# Side-chain swaps in a minibinder against an Xre/MbcA/ParS-like antitoxin protein

A phenylalanine on one of the target's helices sat at the heart of the site, among other aromatic side chains, with a largely polar loop to one side. The target was an antitoxin Xre/MbcA/ParS-like toxin-binding domain-containing protein from Gammaproteobacteria, and its partner was a 75-residue helical minibinder. None of these binders was made or assayed; structures and outcomes alike were computed.

Target sequence: MSETMIVPEGKGFEIDYDNYERNPNRKFPTSEDWWNVFASSGKDEWENCTFKEELLDEVNNDLNLAMVINHFVGSKYQEWMKRKDISDLGGLSPAECIDTNFGMKRLRMLFLQGK

Starting binder: SKEQEKADRAFIKELKADLESYAANPGMSAYRWKFYRTIHQKDLEVSKNPEIRALLKELIKTAEENIVKAEAAAQ

Predicted structure:
């Protein structure tokens, strides 16, 4: 395998976003707003994280993603970021997911759905 | 409108399923309970349908009770 896998726009993500982003009775009709609220629950725990700088570097200084990874993955995040066997990520590692818009949406949905 | 009524029925079904899911998963972390509480509180701010509002209030109450339990179990 000499090629980096490229996840086509819309593959698998349309189903998830249809379920989360289109509800007229919701305050937050977009996945971005849901993600921000979800990540905010990790704020207090983040204050005590001893690997903040390292984790932030791994996620391109995305604070919300760093806080979520700190809570759900913890100090083993470096190994977790490289795993390609997480079924909901379609063969991409979490590190590969953060490099594309659709990969990021898929990664956020992994945490939001609890899979 | 018909579109609004269809969306309301789908949301009511979803919220009723959420109540069943919460009852089946009492051991969720405080993290997830706080997330669900916040989402339901925000949805309540914009909801007009009385049945939806009642379900959201029940979901918020359930989440609040489980936050207390989850935090007590952690310490």
């Amino acid at each position: 395998m000499s090629e980096t896998m490229i996840v086509p726009e819309g593959k698998g993500f349309e189903i998830d976003y249809d379920n989360y982003e289109r509800n007229p009775n919701r305050k937050f009709p977009t996945s971005e707003d849901w993600w921000n609220v979800f990540a905010s629950s990790g704020k207090d725990e983040w204050e005590n994280c001893t690997f903040k700088e390292e984790l932030l570097d791994e996620v391109n200084n995305d604070l919300n993603l760093a806080m979520v990874i700190n809570h759900f993955v913890g100090s083993k995040y470096q190994e977790w970021m490289k795993r390609k066997d997480i079924s909901d990520l379609g063969g991409l590692s979490p590190a590969e997911c953060i490099d594309t818009n659709f990969g990021m949406k898929r990664l956020r949905m992994l945490f939001l759905q609890g899979k | 409108s018909k579109e609004q009524e269809k969306a309301d029925r789908a949301f009511i079904k979803e919220l009723k399923a959420d109540l069943e899911s919460y009852a089946a998963n009492p051991g969720m972390s405080a993290y997830r309970w706080k997330f669900y509480r916040t989402i339901h509180q925000k949805d309540l701010e914009v909801s007009k349908n009385p049945e939806i509002r009642a379900l959201l209030k029940e979901l918020i109450k359930t989440a609040e009770e489980n936050i207390v339990k989850a935090e007590a179990a952690a310490q």

The binder's second helix laid Tyr31, Arg32, Phe35, Thr38 and Ile39 across the surface around target Phe38 and Val37. Binder Glu14 and Asp43 formed salt bridges with Arg26 in the target's loop. At each step, a variant with one swap was ranked against the template, meaning the best design up to that point.

## Step 1: Ile39→Val

Ile39, on the binder's second helix, rested against target Phe28, Trp34 and Val37. With valine there, predicted affinity decreased, and isoleucine stayed. Of those partners, valine reached only Phe28. Losing a methyl group probably loosened the hydrophobic packing, and a new hydrogen bond from binder Glu14 to target Asn23 did not compensate.

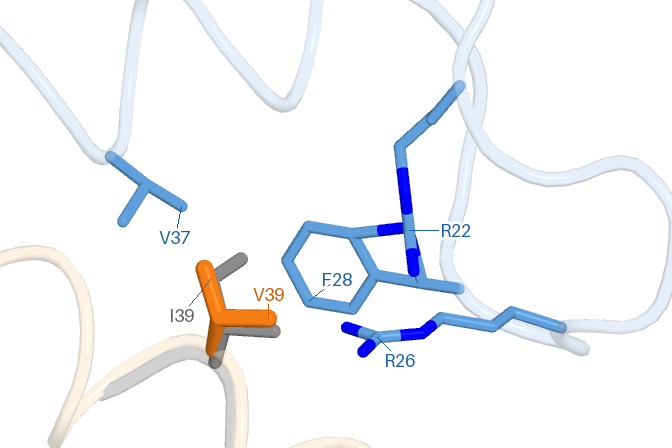
Ile39→Val with the old binder overlaid on the new pose, showing the old side chain in gray, the new in orange, and target Arg22, Arg26, Phe28 and Val37 in blue. Here and below, any dashes link polar atoms that lie close in one sampled model; the discussion ignores those that don't recur across predictions.

## Step 2: Glu45→Asp

Farther along the same helix, Glu45 had no lasting contact with the target. Shortening it to aspartate left predicted affinity about the same, and the template stood. Aspartate found no partner either, so the acid's reach seemed unimportant in this pose.

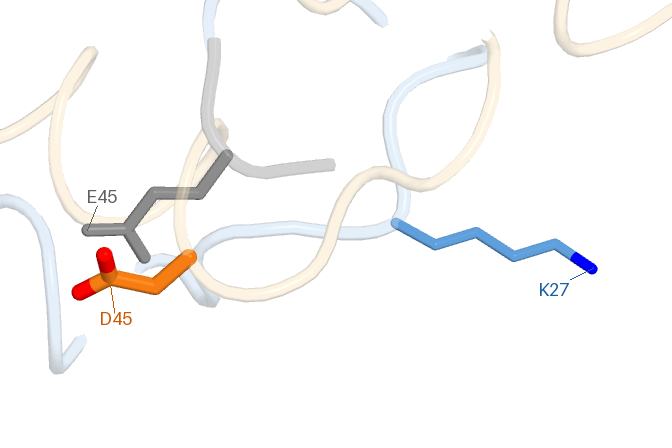
Glu45→Asp on the binder, shown with target Lys27.

## Step 3: Tyr31→Met

Binder Tyr31, early in the second helix, lay among target Phe38, Ser41, Gly42, His71 and Phe72 and hydrogen-bonded to the Phe38 backbone. The methionine variant was less likely to bind, by the model, and was set aside. Its pose was too uncertain to read contacts from, but a flexible thioether would presumably replace neither the flat ring nor its hydroxyl.

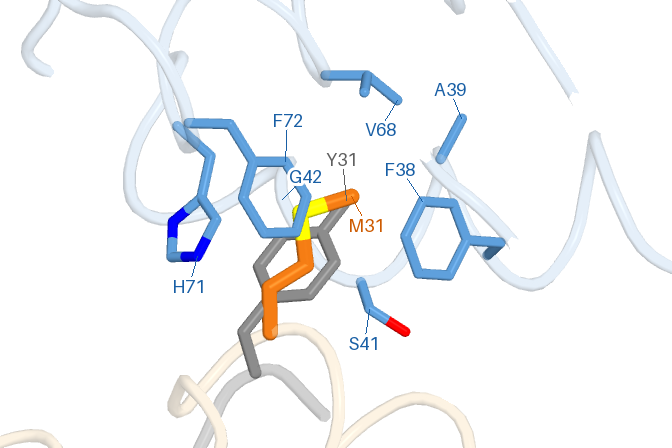
Tyr31→Met amid target residues including Phe38, Ser41, Gly42, His71 and Phe72.

## Step 4: Tyr31→Ile

Isoleucine next replaced the same tyrosine, in its niche by target Phe38, His71 and Phe72. Predicted affinity decreased sharply, and the template kept Tyr31. The complex could not be modelled reliably. I would infer that hydrophobicity alone was insufficient here, and that shape and hydrogen bonding counted too.

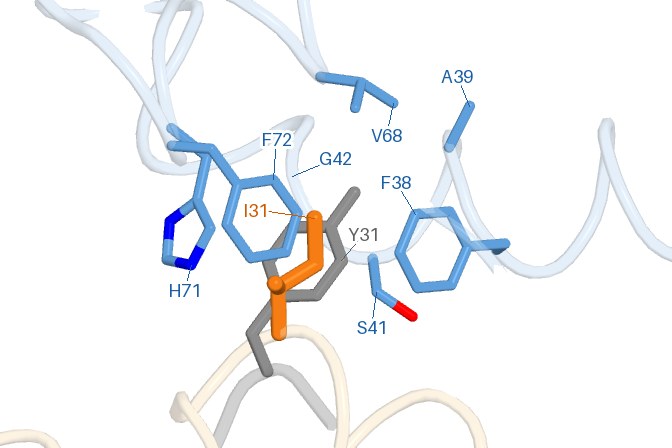
Tyr31→Ile, with target Phe38, Val68, His71 and Phe72 among the residues drawn.

## Step 5: Thr38→Ile

Thr38, midway along the binder's second helix, leaned on target Val37. Exchanging its hydroxyl for an ethyl group decreased predicted affinity, so threonine remained. Isoleucine still met Val37, and the contacts did not explain the loss.

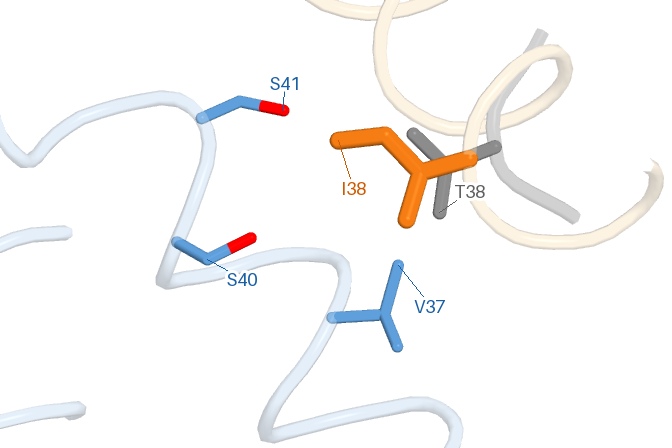
Binder Thr38→Ile beside target Val37, Ser40 and Ser41.

## Step 6: Val46→Tyr

At the end of the second helix, binder Val46 made no consistent contact with the target. By the model, the tyrosine variant was about as likely to bind as the template, and it was not carried forward. The new ring did reach target Phe28, but this contact apparently brought no net benefit.

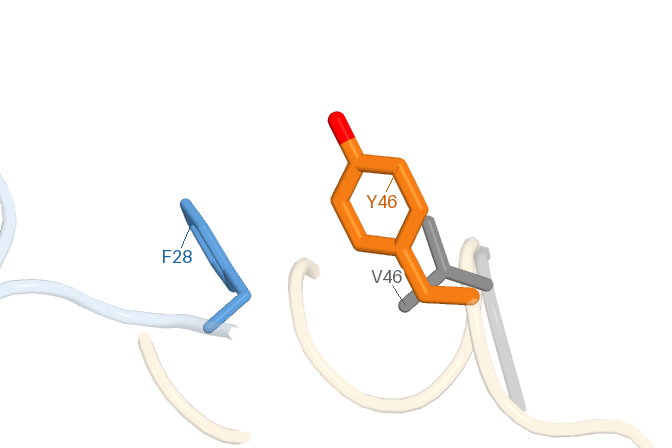
Val46→Tyr near target Phe28, with the old binder superposed on the new pose.

## Step 7: Tyr31→Val

This swap put a small, branched side chain in place of the binder ring that touched target Phe38, Ser41, Gly42, His71 and Phe72. Predicted affinity decreased, leaving the template unchanged. No trustworthy pose emerged. Like methionine and isoleucine, valine lacked the ring and hydroxyl, a plausible common cause, though why isoleucine fared worst was unclear.

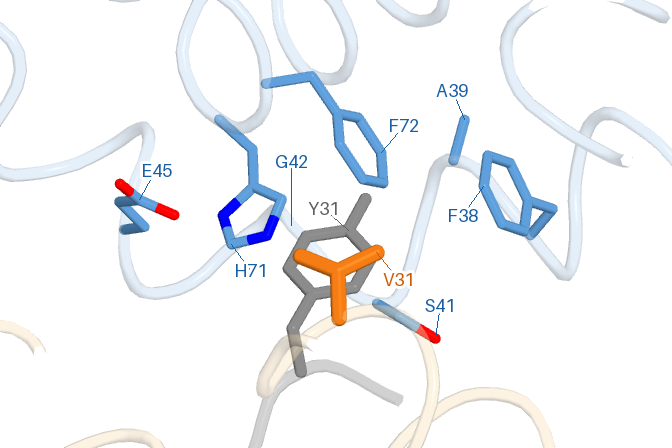
Tyr31→Val with nearby target residues, including Phe38, Gly42, His71 and Phe72.

## Step 8: Glu14→Asp

From the binder's first helix, Glu14 lay against target Arg26 and formed a salt bridge with it. Aspartate made no appreciable difference to predicted affinity, and glutamate was retained. The shorter acid no longer held the arginine, suggesting that this bridge contributed little, perhaps because binder Asp43 also paired with Arg26.

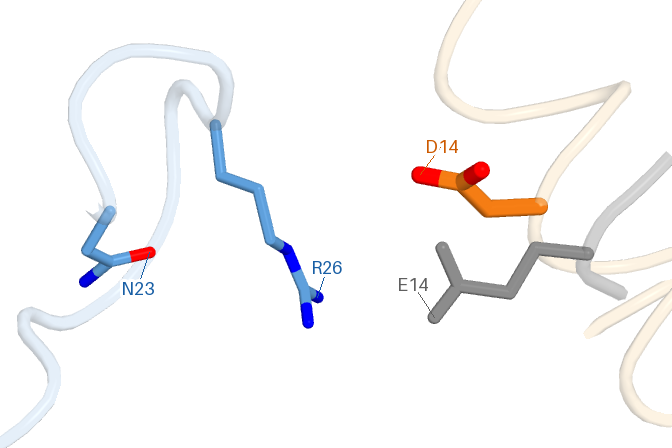
Glu14→Asp alongside target Asn23 and Arg26.

## Step 9: Ile39→Phe

Phenylalanine took the place of binder Ile39 against target Phe28, Trp34 and Val37. The model made this variant far less likely to bind, and it was dropped. Its placement on the target was uncertain, but the ring may have been too bulky. Together with the valine result, this suggested a space closely matched to isoleucine.

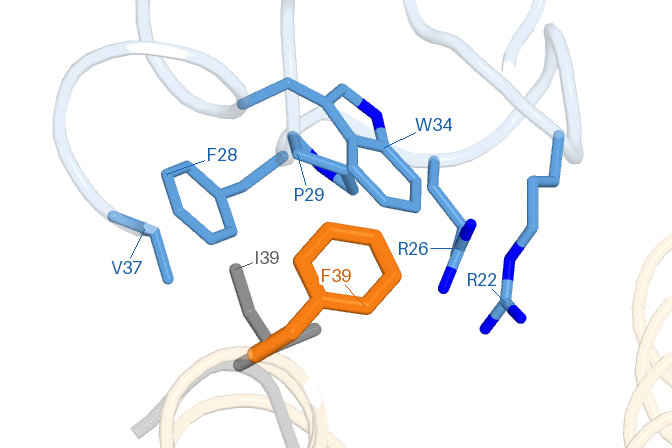
Ile39→Phe among target residues including Phe28, Pro29, Trp34 and Val37.

## Step 10: Gln4→Phe

Gln4, near the start of the binder's first helix, had no regular partner on the target. Predicted affinity held level with phenylalanine, and the template stayed as it was. The ring also made no lasting contact, probably lying too far away to be buried.

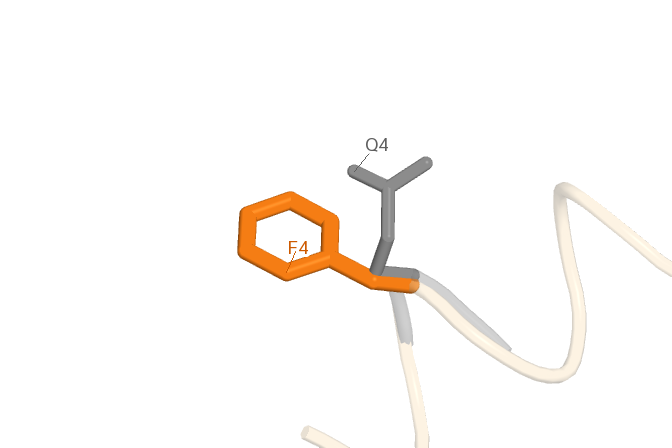
Gln4→Phe with the old binder overlaid on the new pose and no target residue close enough to draw.

## Step 11: Ser29→Thr

Binder Ser29 sat in the loop leading into the second helix, without a stable target contact. Threonine left the modelled likelihood of binding essentially unchanged and was not adopted. It engaged the target no more than serine had, so its extra methyl group seemed merely tolerated.

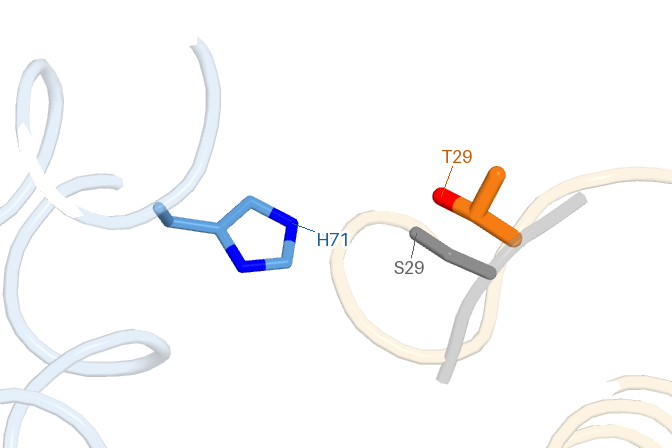
Ser29→Thr, shown with target His71.

## Step 12: Gln4→Leu

Leucine was tried in place of binder Gln4, which lay outside the template's interface. Predicted affinity was about the same, and glutamine stayed. Leucine gained no steady partner; an aliphatic side chain apparently had as little to work with as an aromatic one.

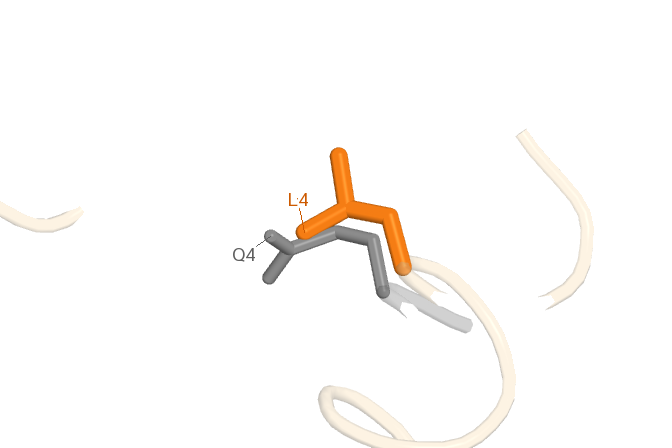
Gln4→Leu with the old binder superposed on the new pose and no target residue within drawing range.

## Step 13: Gln4→Glu

Glutamate put a negative charge on the same unengaged first-helix position while preserving its size. The variant was neither more nor less likely to bind, by the model, and was not kept. The acid formed no persistent contact, consistent with a position indifferent to chemistry in this pose.

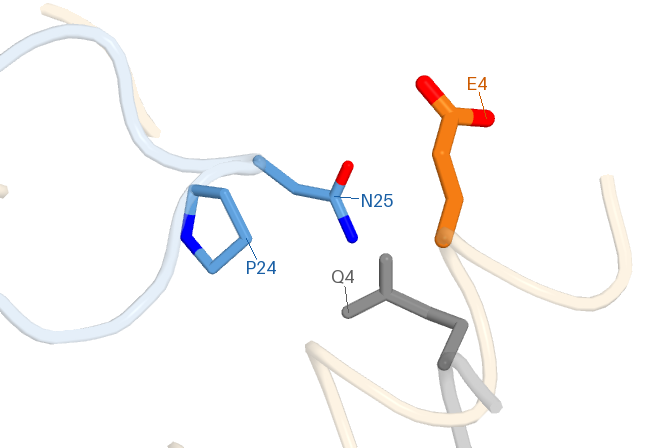
Gln4→Glu, drawn with target Pro24 and Asn25.

## Step 14: Arg32→Tyr

Arg32, on the binder's second helix, lay along target Phe38 and hydrogen-bonded to the backbone of target Phe111. With tyrosine, predicted affinity increased, and this variant became the template.

Tyr32 preserved both interactions and also packed against target Phe72, Gly114 and Lys115. The pose shifted, bringing binder Met28 onto target Lys115 and giving binder Tyr31 a hydrogen bond to the target's Gly42 backbone. A rigid ring probably suited these aromatic surroundings better than a flexible, charged chain, while its hydroxyl could still satisfy the backbone.

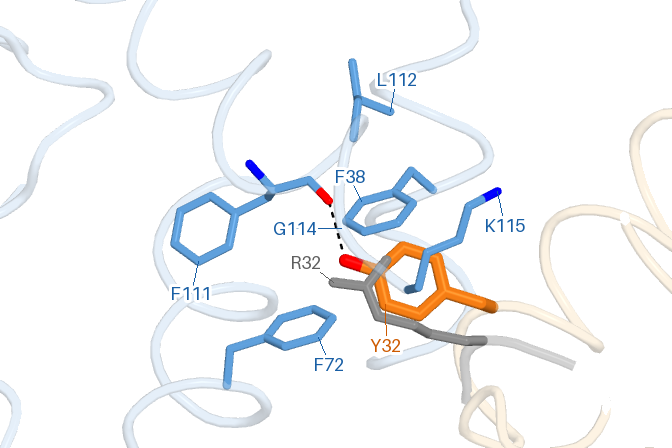
Arg32→Tyr among target Phe38, Phe72, Phe111, Leu112, Gly114 and Lys115.

## Step 15: Tyr32→Asp

Aspartate replaced the template's Tyr32, which touched target Phe38, Phe72, Gly114 and Lys115 and bonded to the Phe111 backbone. A large decrease in predicted affinity followed, and tyrosine stayed. There was no dependable pose to inspect. A short acid would probably cover little of this surface and, unlike arginine or tyrosine, could not donate a hydrogen bond to a backbone carbonyl.

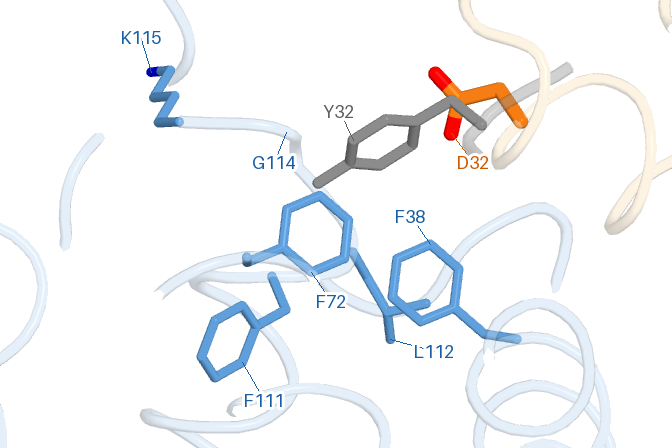
Tyr32→Asp with target Phe38, Phe72, Phe111, Leu112, Gly114 and Lys115.

## Step 16: Tyr31→Phe

In this template, binder Tyr31 hydrogen-bonded to the backbone of target Phe38, Ala39 and Gly42, with its ring beside His71 and Phe72. Removing the hydroxyl decreased predicted affinity, so the swap was not kept.

Phenylalanine retained the ring's packing partners, and its backbone bonded to target Ser41, but the tyrosine's hydrogen bonds were gone. As the pose moved, binder Tyr32 gained a bond to the target's Gly114 backbone, and binder Met28 left target Lys115. The hydroxyl therefore seemed to contribute something that packing alone could not.

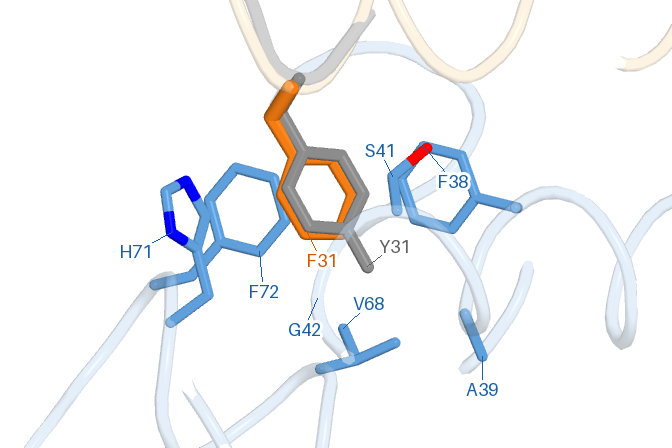
Tyr31→Phe beside target residues including Phe38, Ala39, Ser41, Gly42 and Phe72.

## Step 17: Lys42→Gly

Lys42, on the binder's second helix, rested on target Val37. When glycine replaced it, predicted affinity increased greatly, and the variant, still carrying Tyr32, became the template.

Binder Gly42 only grazed target Lys27 and Phe28, but the binder settled differently and its first helix engaged more of the target's loop. Binder Gln4 met target Pro24, while binder Asp8 hydrogen-bonded to target Asn25 and binder Phe11 packed against it. Glycine usually costs a helix some stability, so the likeliest reading was that lysine's bulk or charge had held the binder away from this basic loop.

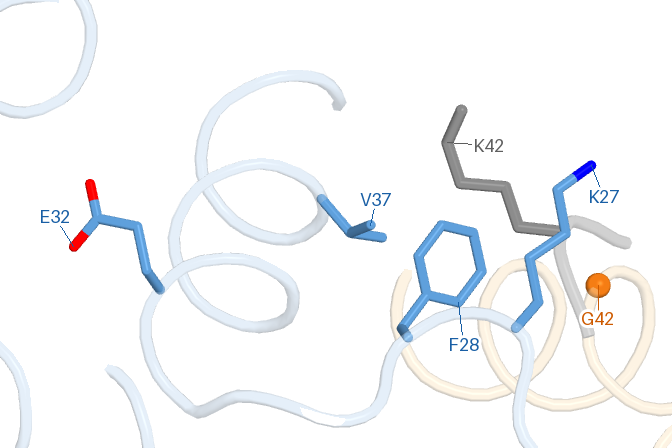
Lys42→Gly near target Lys27, Phe28, Glu32 and Val37.

## Step 18: Glu45→Arg

Binder Glu45, late in the second helix, now formed a salt bridge with target Lys27. Reversing its charge made the design less likely to bind, by the model, and glutamate stayed. Arginine had no stable partner, although the backbones of binder Lys48 and Asn49 gained hydrogen bonds to target Asn25. The lost bridge, perhaps with repulsion from Lys27, probably outweighed them.

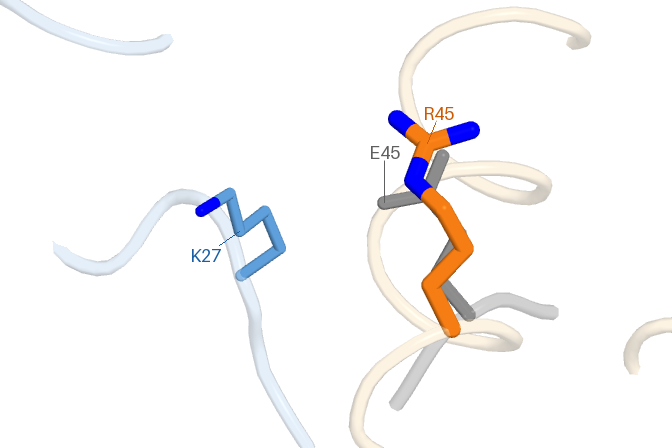
Glu45→Arg on the binder, shown with target Lys27.

## The best design and what the target wants

The top-ranked variant was Arg32→Tyr/Lys42→Gly, with a confidently modelled interface and a predicted affinity far above that of the start.

Final binder: SKEQEKADRAFIKELKADLESYAANPGMSAYYWKFYRTIHQGDLEVSKNPEIRALLKELIKTAEENIVKAEAAAQ

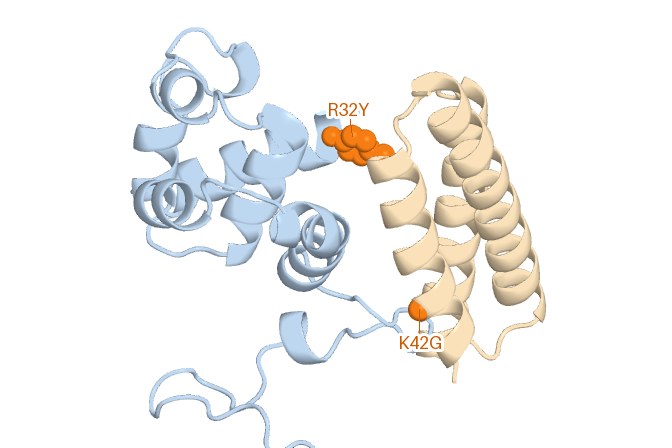
The final complex, with the target in pale blue, the binder in pale orange and Arg32→Tyr/Lys42→Gly marked by orange spheres.

Against the target's aromatic surface, the predictions favored tyrosine at binder positions 31 and 32, each combining ring packing with hydrogen bonds to the target's backbone. They favored isoleucine at 39 over both a smaller and a larger side chain, and threonine over isoleucine at 38. Binder Phe35 lay against target Trp34, Val37, Phe38 and Leu112, but was never varied.

Beside the target's loop, the predictions favored glycine over lysine at binder position 42 and, in the resulting pose, glutamate at 45 facing target Lys27. Swaps at binder positions 4, 14, 29 and 46 were neutral, though all preceded the shifts that brought Gln4 and Val46 into contact. By the model, the things to avoid were losing the ring or hydroxyl at 31, aspartate at 32, resizing 39, and long, positively charged side chains facing the basic loop.